The target is a DUF3168 domain-containing protein from an unclassified Prosthecochloris.

Target sequence: MAHVRKQIFDRVETLLTGLGTTGSRIYRSAVHPLTSVTMPGIFVYCGPERLKGGTRNATTKEVDIAIDAYVEGDTYDDTFAQIQAEIEAALYGDMDDDGRFFNGLATNLVYAGSDSHYVDTTTVAHGIMEIVYQCEYQTENGDAETAL

Starting minibinder: SAEEEFNRAQYQAFALMRLSMRRLGQIHEVTKNNPNLSEAMKREILASVDADTEQLYLFIKDSASADAKGFREISATLRKAIPIWEAKIVEYSQ

Structure prediction before any mutation:
């Protein structure tokens, strides 16, 4: 069984595959070679993880889910806004009746912010935007593969 | 662990790629808006920005298949380039 953190990112990749703006152009870096990235697309990657708390038997951790969107063209601001809206809908649409996310693996999900950067080249504009969510999960001490 | 080292290398490379995009955009903006640069100078500077932006675009594409070593190599390249771009922002703002 994989670490709960990996299980969460596997679910995030599933949820963000097939967005209206990016389609199947979702990239989660792996050891295996992939074809070149096409636009618009998103990368999903694991950011920093922090200890949030715990008991004698369990540890609460918070990991950043980082999502970089990249686009080309004159309407990149509108495309960024649409991608951001679709990501929010997909992630929060995964909340279950108990307020848990990612098939019950995570106990909380909080939007942490976004930032964008772009260059207008002489031929086409390029843009990248980072979107960060903070994801909270718990494991029993000694068993990082089972979510509590 | 190997996973944690990969995650750190990947995160750092993406942070540097985003910063690089910002710096190149700043060079473009200050150059385009500087009345003290001739049109010939502006064309030369902006062509250089275009070339650097296309190289950064290739790094972003390569990230889809990079391992930790590949991410560290991207980061090392960008760490050398960013101070050069920052100096250009200052120079072309004047």
């Amino acid at each position: 069984m994989a670490h709960v953190r990996k299980q969460i990112f596997d679910r995030v990749e599933t949820l963000l595959t097939g967005l209206g703006t990016t389609g199947s152009r979702i990239y989660r870096s792996a050891v295996h070679p992939l074809t070149s990235v096409t636009m618009p697309g998103i990368f999903v990657y694991c950011g920093p993880e922090r200890l949030k708390g715990g008991t004698r038997n369990a540890t609460t951790k918070e990991v950043d889910i980082a999502i970089d969107a990249y686009v080309e063209g004159d309407t990149y601001d509108d495309t960024f806004a649409q991608i951001q809206a679709e990501i929010e809908a997909a992630l929060y649409g995964d909340m279950d009746d108990d307020g848990r996310f990612f098939n019950g693996l995570a106990t909380n999900l909080v939007y942490a912010g976004s930032d964008s950067h772009y260059v207008d080249t002489t031929t086409v504009a390029h843009g990248i935007m980072e979107i960060v969510y903070q994801c909270e999960y718990q494991t029993e001490n000694g068993d990082a593969e089972t979510a509590l | 662990s190997a996973e944690e080292e990969f995650n750190r290398a990947q995160y750092q490379a993406f942070a540097l790629m985003r910063l690089s995009m910002r710096r190149l955009g700043q060079i473009h903006e200050v150059t385009k808006n500087n009345p003290n640069l001739s049109e010939a100078m502006k064309r030369e500077i902006l062509a250089s920005v275009d070339a650097d932006t296309e190289q950064l675009y290739l790094f972003i594409k390569d990230s889809a298949s990079a391992d930790a070593k590949g991410f560290r190599e991207i980061s090392a390249t960008l760490r050398k380039a960013i101070p050069i771009w920052e100096a250009k922002i200052v120079e072309y703002s004047q």

All structures and outcomes here are computed predictions of interface quality, and none has been checked by experiment.

What happens when the binder takes Q10N and G25S together? Both sit in helix 1, where Gln10 rests against the target's Tyr45 and Gly25 grazes its Tyr118 and Val119.

Prediction: A large loss, so the starting design remains the running best. The variant cannot be placed on the target with confidence, which leaves no new contacts to interpret. Either mutation, or both, could be responsible.

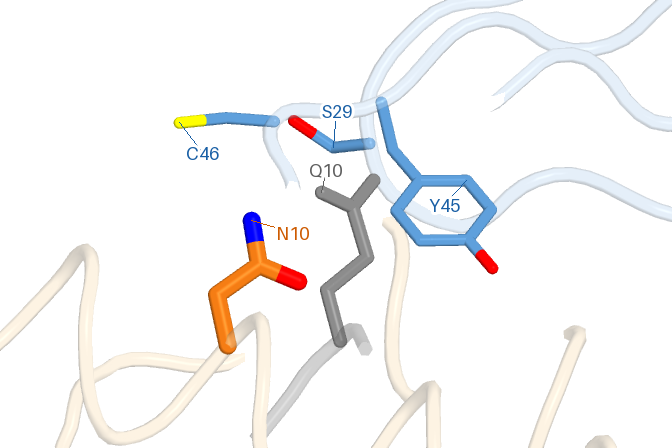
Q10N beside target Ser29, Tyr45 and Cys46, with the old side chain in gray, the new one in orange and the target's residues in blue. Only one of the repeated predictions is pictured each time, with dashes for its possible hydrogen bonds; only those that persist from model to model count as bonds in the text.

In helix 1, the binder's Arg22 lies against target His117. What does R22K, an exchange of one positive side chain for another, do?

Prediction: This variant is expected to be a much stronger binder and becomes the running best. Lys22 still meets His117. Elsewhere, binder Phe14 picks up target Tyr70, while binder Ala64 loses target Leu34. These small shifts do not explain so large a change.

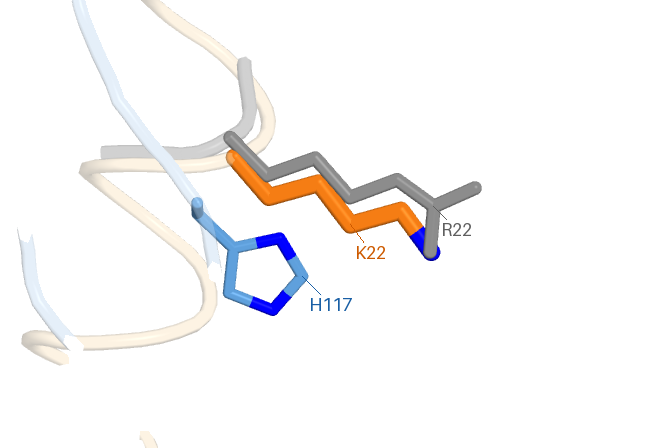
R22K next to target His117.

How does the pair H28A and D62M fare? Binder His28, in helix 1, touches target Asp120 and hydrogen-bonds to its backbone, while Asp62, in helix 2, has no steady partner on the target.

Prediction: A gain, and both mutations are carried forward. Ala28 only brushes target Asp120 and Thr121, and Met62 reaches target Leu34. Binder Lys32 takes over the backbone hydrogen bond to Asp120. Among other shifts, binder Val49 replaces Thr53 against target Thr121, and binder Asp50 loses its hydrogen bond to target Thr122. The new hydrophobic contact or the rearrangement along this loop may help, but neither mutation is tested alone.

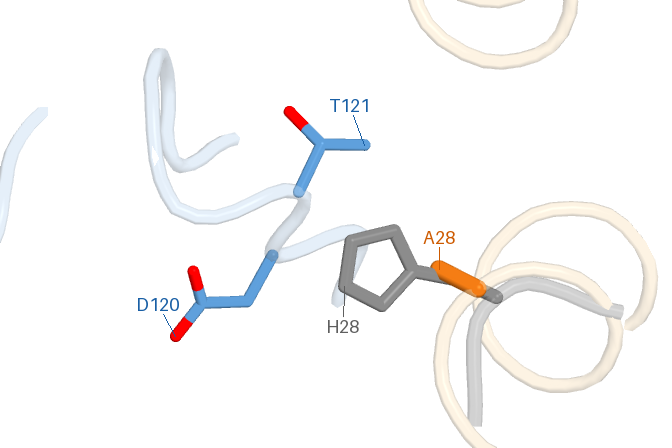
H28A with target Asp120 and Thr121.

Binder Asn7, in helix 1, sits against target Cys46. Does making it hydrophobic with N7I matter?

Prediction: Essentially no change, and the running best keeps Asn7. Ile7 touches the same cysteine, while binder Gln10 loses a hydrogen bond to target Ser29. The site seems to accept either a polar or a nonpolar side chain of this size.

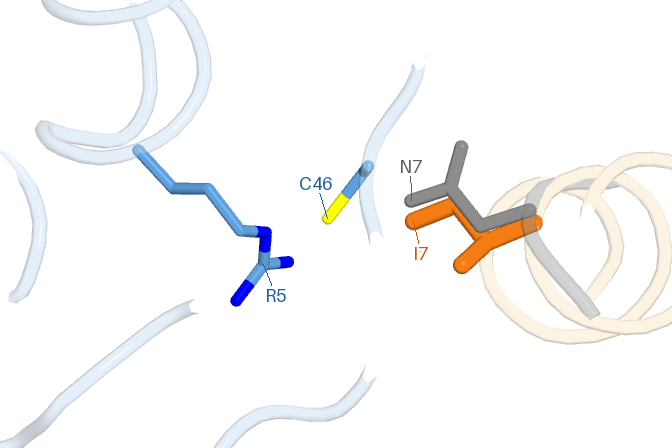
N7I near target Arg5 and Cys46.

What comes of combining F14V and A64H? In binder helix 1, Phe14 lies against the target's Phe43, Tyr45 and Tyr70. In helix 2, Ala64 touches target Tyr27, His32 and Phe43, and forms a backbone-to-backbone hydrogen bond with target Ala30.

Prediction: The pair brings a large predicted loss and is dropped. Val14 keeps Phe43 and Tyr45 but no longer reaches Tyr70. His64 meets target Tyr27, Leu34 and Phe43, without the backbone hydrogen bond. Binder Arg18 and Met21 also lose some packing. Valine may be too small to cover the aromatic patch, or histidine too bulky for its place, and this trial cannot separate the two.

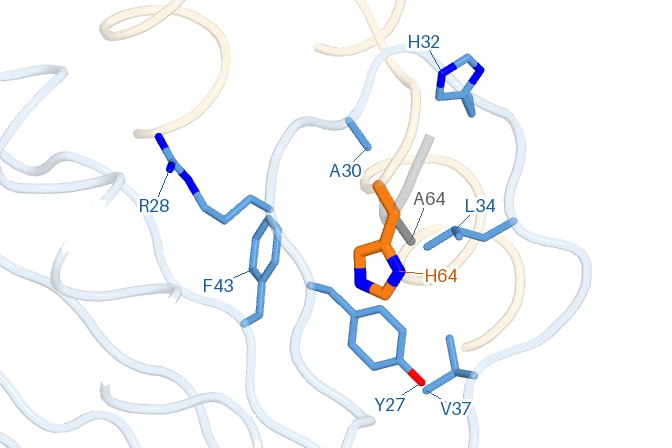
A64H among target residues including Tyr27, Ala30, His32, Leu34 and Phe43.

Binder Tyr57, in helix 2, contacts target Met39, Glu72 and His126 and hydrogen-bonds to the backbone of target Val71. What is the effect of Y57V?

Prediction: The variant is expected to be a stronger binder, and Val57 joins the running best. It gives up the hydrogen bond and settles against target Tyr70 and His126. Binder Met21 gains target Tyr70 and Tyr118, and binder Phe14 gains target Asp68, although Met62 leaves target Leu34. A compact hydrophobic side chain may let the helices fit more closely onto the target's strands.

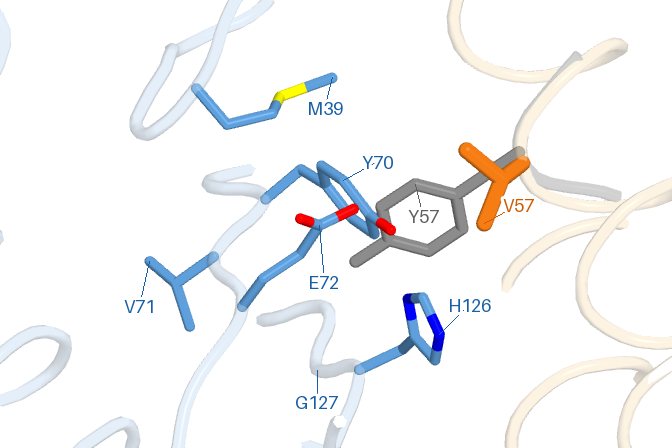
Y57V with target Met39, Tyr70, Val71, Glu72 and His126.

What does one extra carbon do in V49L? The binder's Val49, in helix 2, rests on Thr121 in a target loop.

Prediction: The outcome is about level, so Val49 stays. Leu49 contacts target Val119 instead, as does binder Leu24, and binder Asp50 moves its hydrogen bonding from target Thr121 to Thr122. This looks like a trade between contacts of similar value.

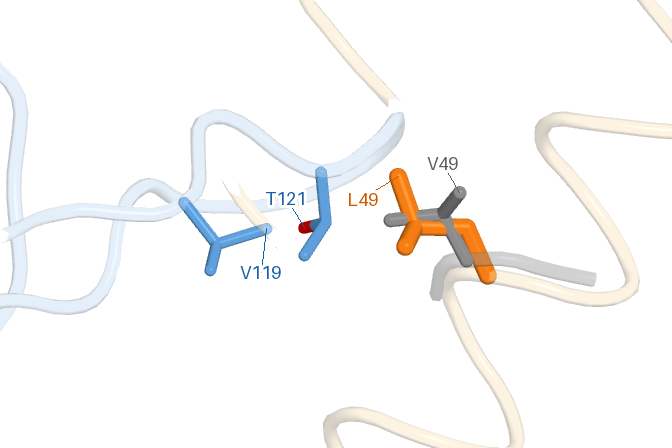
V49L beside target Val119 and Thr121.

Glu54, in binder helix 2, makes no lasting contact with the target. How does the design respond when E54Q removes its charge?

Prediction: No real difference emerges, and the mutation is left behind. Gln54 skims target His126, while binder Asp50 loses its hold on target Thr121. The charge at position 54 appears to matter little.

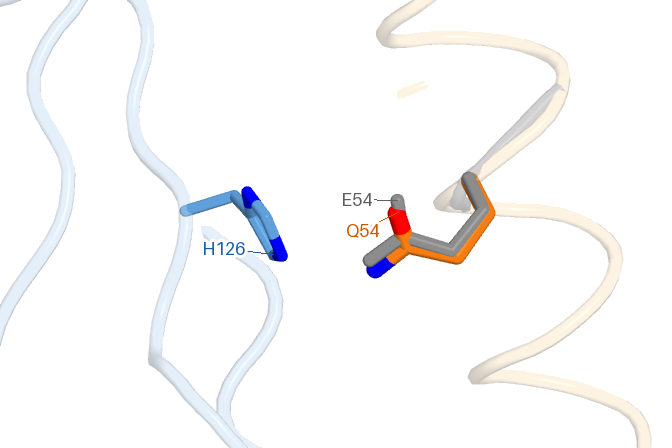
E54Q near target His126.

What if Q10F puts an aromatic ring in helix 1, where the binder's Gln10 leans on target Tyr45?

Prediction: Binding is expected to stay about the same, and the running best retains Gln10. Phe10 spreads across target Arg28, Phe43 and Tyr45, and binder Phe14 gains target Ile128. However, the salt bridge from binder Glu3 to target Arg5 disappears, as does the contact of binder Ala64 with target His32. The added packing may be offset by these losses.

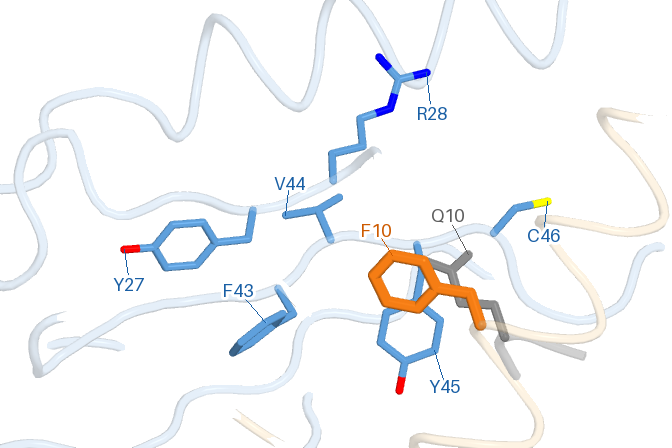
Q10F facing target residues including Arg28, Phe43 and Tyr45.

The binder's Leu46, in helix 2, only just reaches target Thr121. Does the polar replacement L46N change anything?

Prediction: Neither a gain nor a loss, and Leu46 remains. Asn46 makes fuller contact with Thr121, but binder Lys32 loses its hydrogen bond to target Asp120, and binder Asp50 and Thr53 lose packing nearby. This edge of the interface seems able to rearrange at little cost.

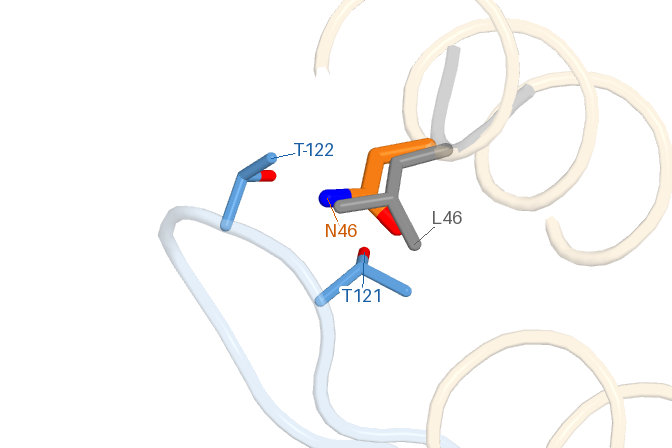
L46N alongside target Thr121 and Thr122.

What follows from reversing a charge with K32D? Binder Lys32, in helix 1, hydrogen-bonds to the backbone of target Asp120 and touches target Thr121.

Prediction: The variant is on a par with the running best and is not adopted. Asp32 has no steady target contact, so the lysine's interactions appear dispensable. A hydrogen bond at an exposed site often adds little, because water can satisfy the same groups.

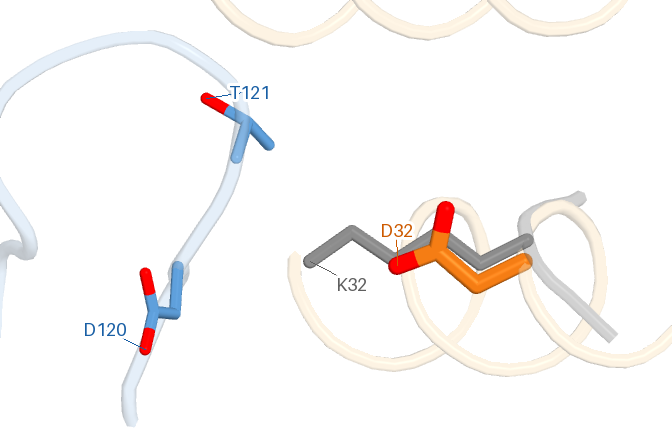
K32D with target Asp120 and Thr121.

Neither Met17 in binder helix 1 nor Phe71 in helix 3 holds a steady contact with the target. What do M17F and F71L do together?

Prediction: Little changes, and neither is kept. Phe17 lightly touches target Ile128, and Leu71 stays out of the interface. Binder Met62 regains target Leu34, while binder Glu3 loses its salt bridge to target Arg5. Both mutated positions are probably too peripheral to have much influence.

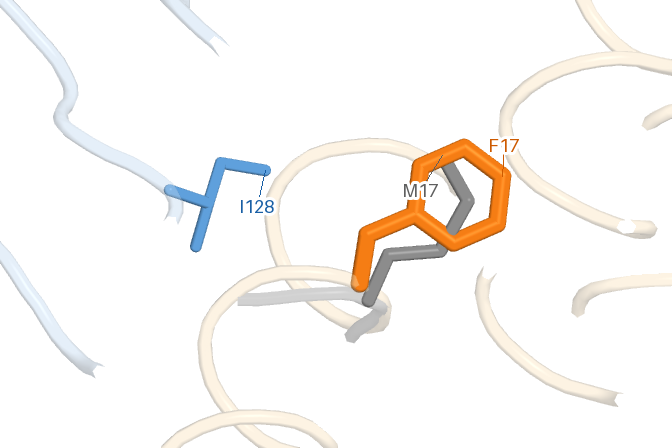
M17F near target Ile128.

Binder Lys22, in helix 1, lies against target His117. What happens when K22R puts arginine back?

Prediction: There is no appreciable change, so the running best keeps Lys22. Arg22 touches the same histidine. The large predicted gain from R22K is therefore not mirrored by a loss on reversal. The contacts do not say why, but the advantage may depend on the surrounding sequence, which now includes H28A, D62M and Y57V.

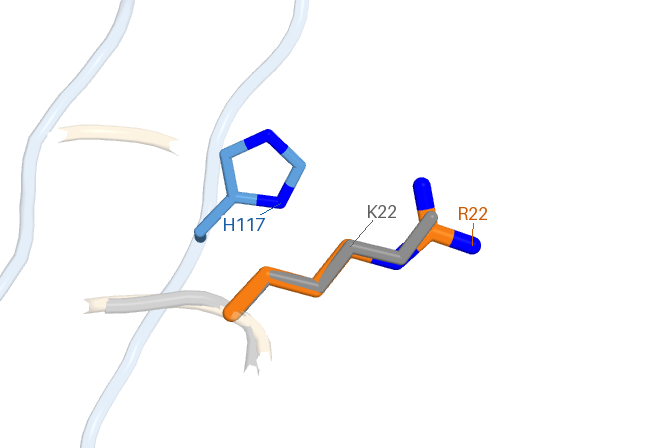
K22R next to target His117.

How do two tyrosines, M21Y and L58Y, affect the design? Binder Met21, in helix 1, nestles among target Tyr70, His117, Tyr118, Val119, His126 and Ile128. Leu58, in helix 2, touches target Leu34.

Prediction: A weaker binder is expected, and the pair is set aside. Tyr21 contacts only target His126, Gly127 and Ile128, while Tyr58 keeps Leu34. Binder Val57 loses target Tyr70, though Ala64 gains target Phe43. A rigid ring may fit the site at position 21 less well than flexible methionine, but a contribution from L58Y cannot be excluded.

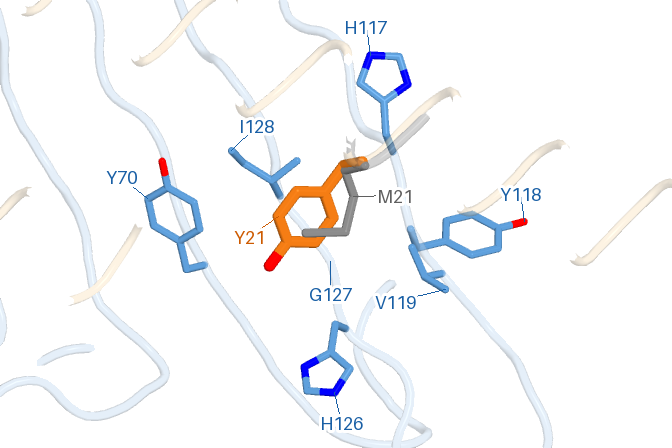
M21Y among target Tyr70, His117, Tyr118, Val119, His126, Gly127 and Ile128.

In the running best, Ala64 of helix 2 sits against target Tyr27 and His32. What does the larger hydrophobic side chain of A64L bring?

Prediction: A loss, so alanine stays. Leu64 keeps both contacts and adds target Val37 and Phe43, yet touching more of the target does not help. Its bulk may keep the helix from seating well, an idea that also fits the predicted loss in the trial containing A64H.

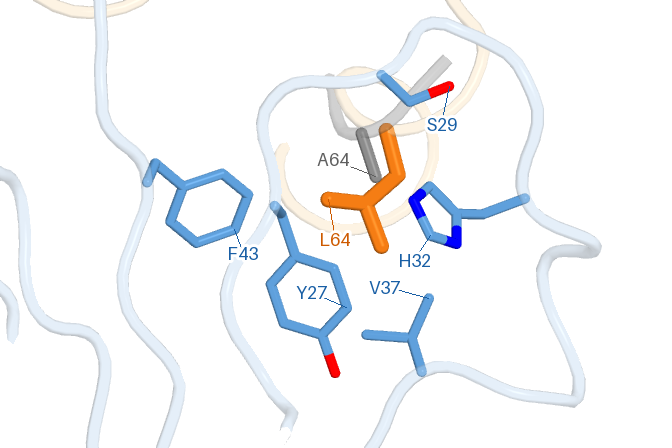
A64L with target Tyr27, His32, Val37 and Phe43.

The best design overall carries R22K, H28A, D62M and Y57V. Its interface is modelled with confidence, and it is expected to be a much stronger binder than the start.

Final sequence: SAEEEFNRAQYQAFALMRLSMKRLGQIAEVTKNNPNLSEAMKREILASVDADTEQLVLFIKMSASADAKGFREISATLRKAIPIWEAKIVEYSQ

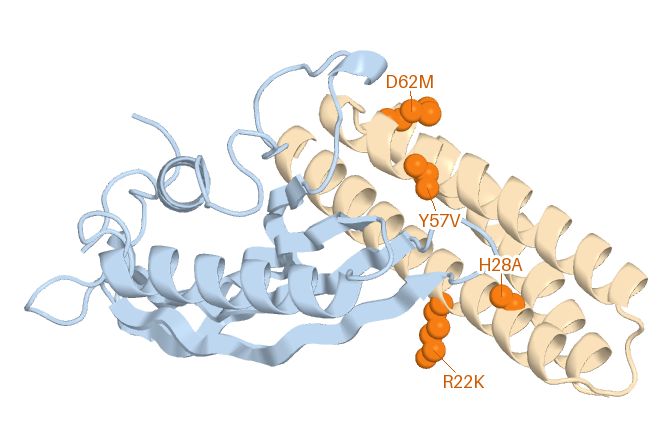
The whole final complex, with the target in pale blue, the binder in pale orange and the side chains that differ from the start as orange spheres.

For this target, the predictions favor two helices that lay hydrophobic side chains across its strands. On binder helix 1, aromatic Tyr11 and Phe14 cover the area around target Tyr45 and Phe43, and flexible Met21 fits among target Tyr70, Val119, His126 and Ile128. Binder Arg18 adds salt bridges to target Asp68 and Glu130 and a hydrogen bond to Tyr45. On helix 2, the predictions favor compact valine over tyrosine at position 57 and a small alanine at 64, with Ile60 lying against target Phe43 and Tyr70. Tyr11, Arg18 and Ile60 are never varied, so their importance is inferred from contacts alone.

Other binder positions look more forgiving. Lysine and arginine both serve at 22 in the final background, Ala28 and Met62 are supported only as a pair, and the mutations tried at 7, 17, 32, 46, 49, 54 and 71 make little difference, as does Q10F. The predictions argue against extra bulk at 64. They also suggest caution about shrinking Phe14, combining M21Y with L58Y, or combining Q10N with G25S, although each of those warnings rests on a double mutation.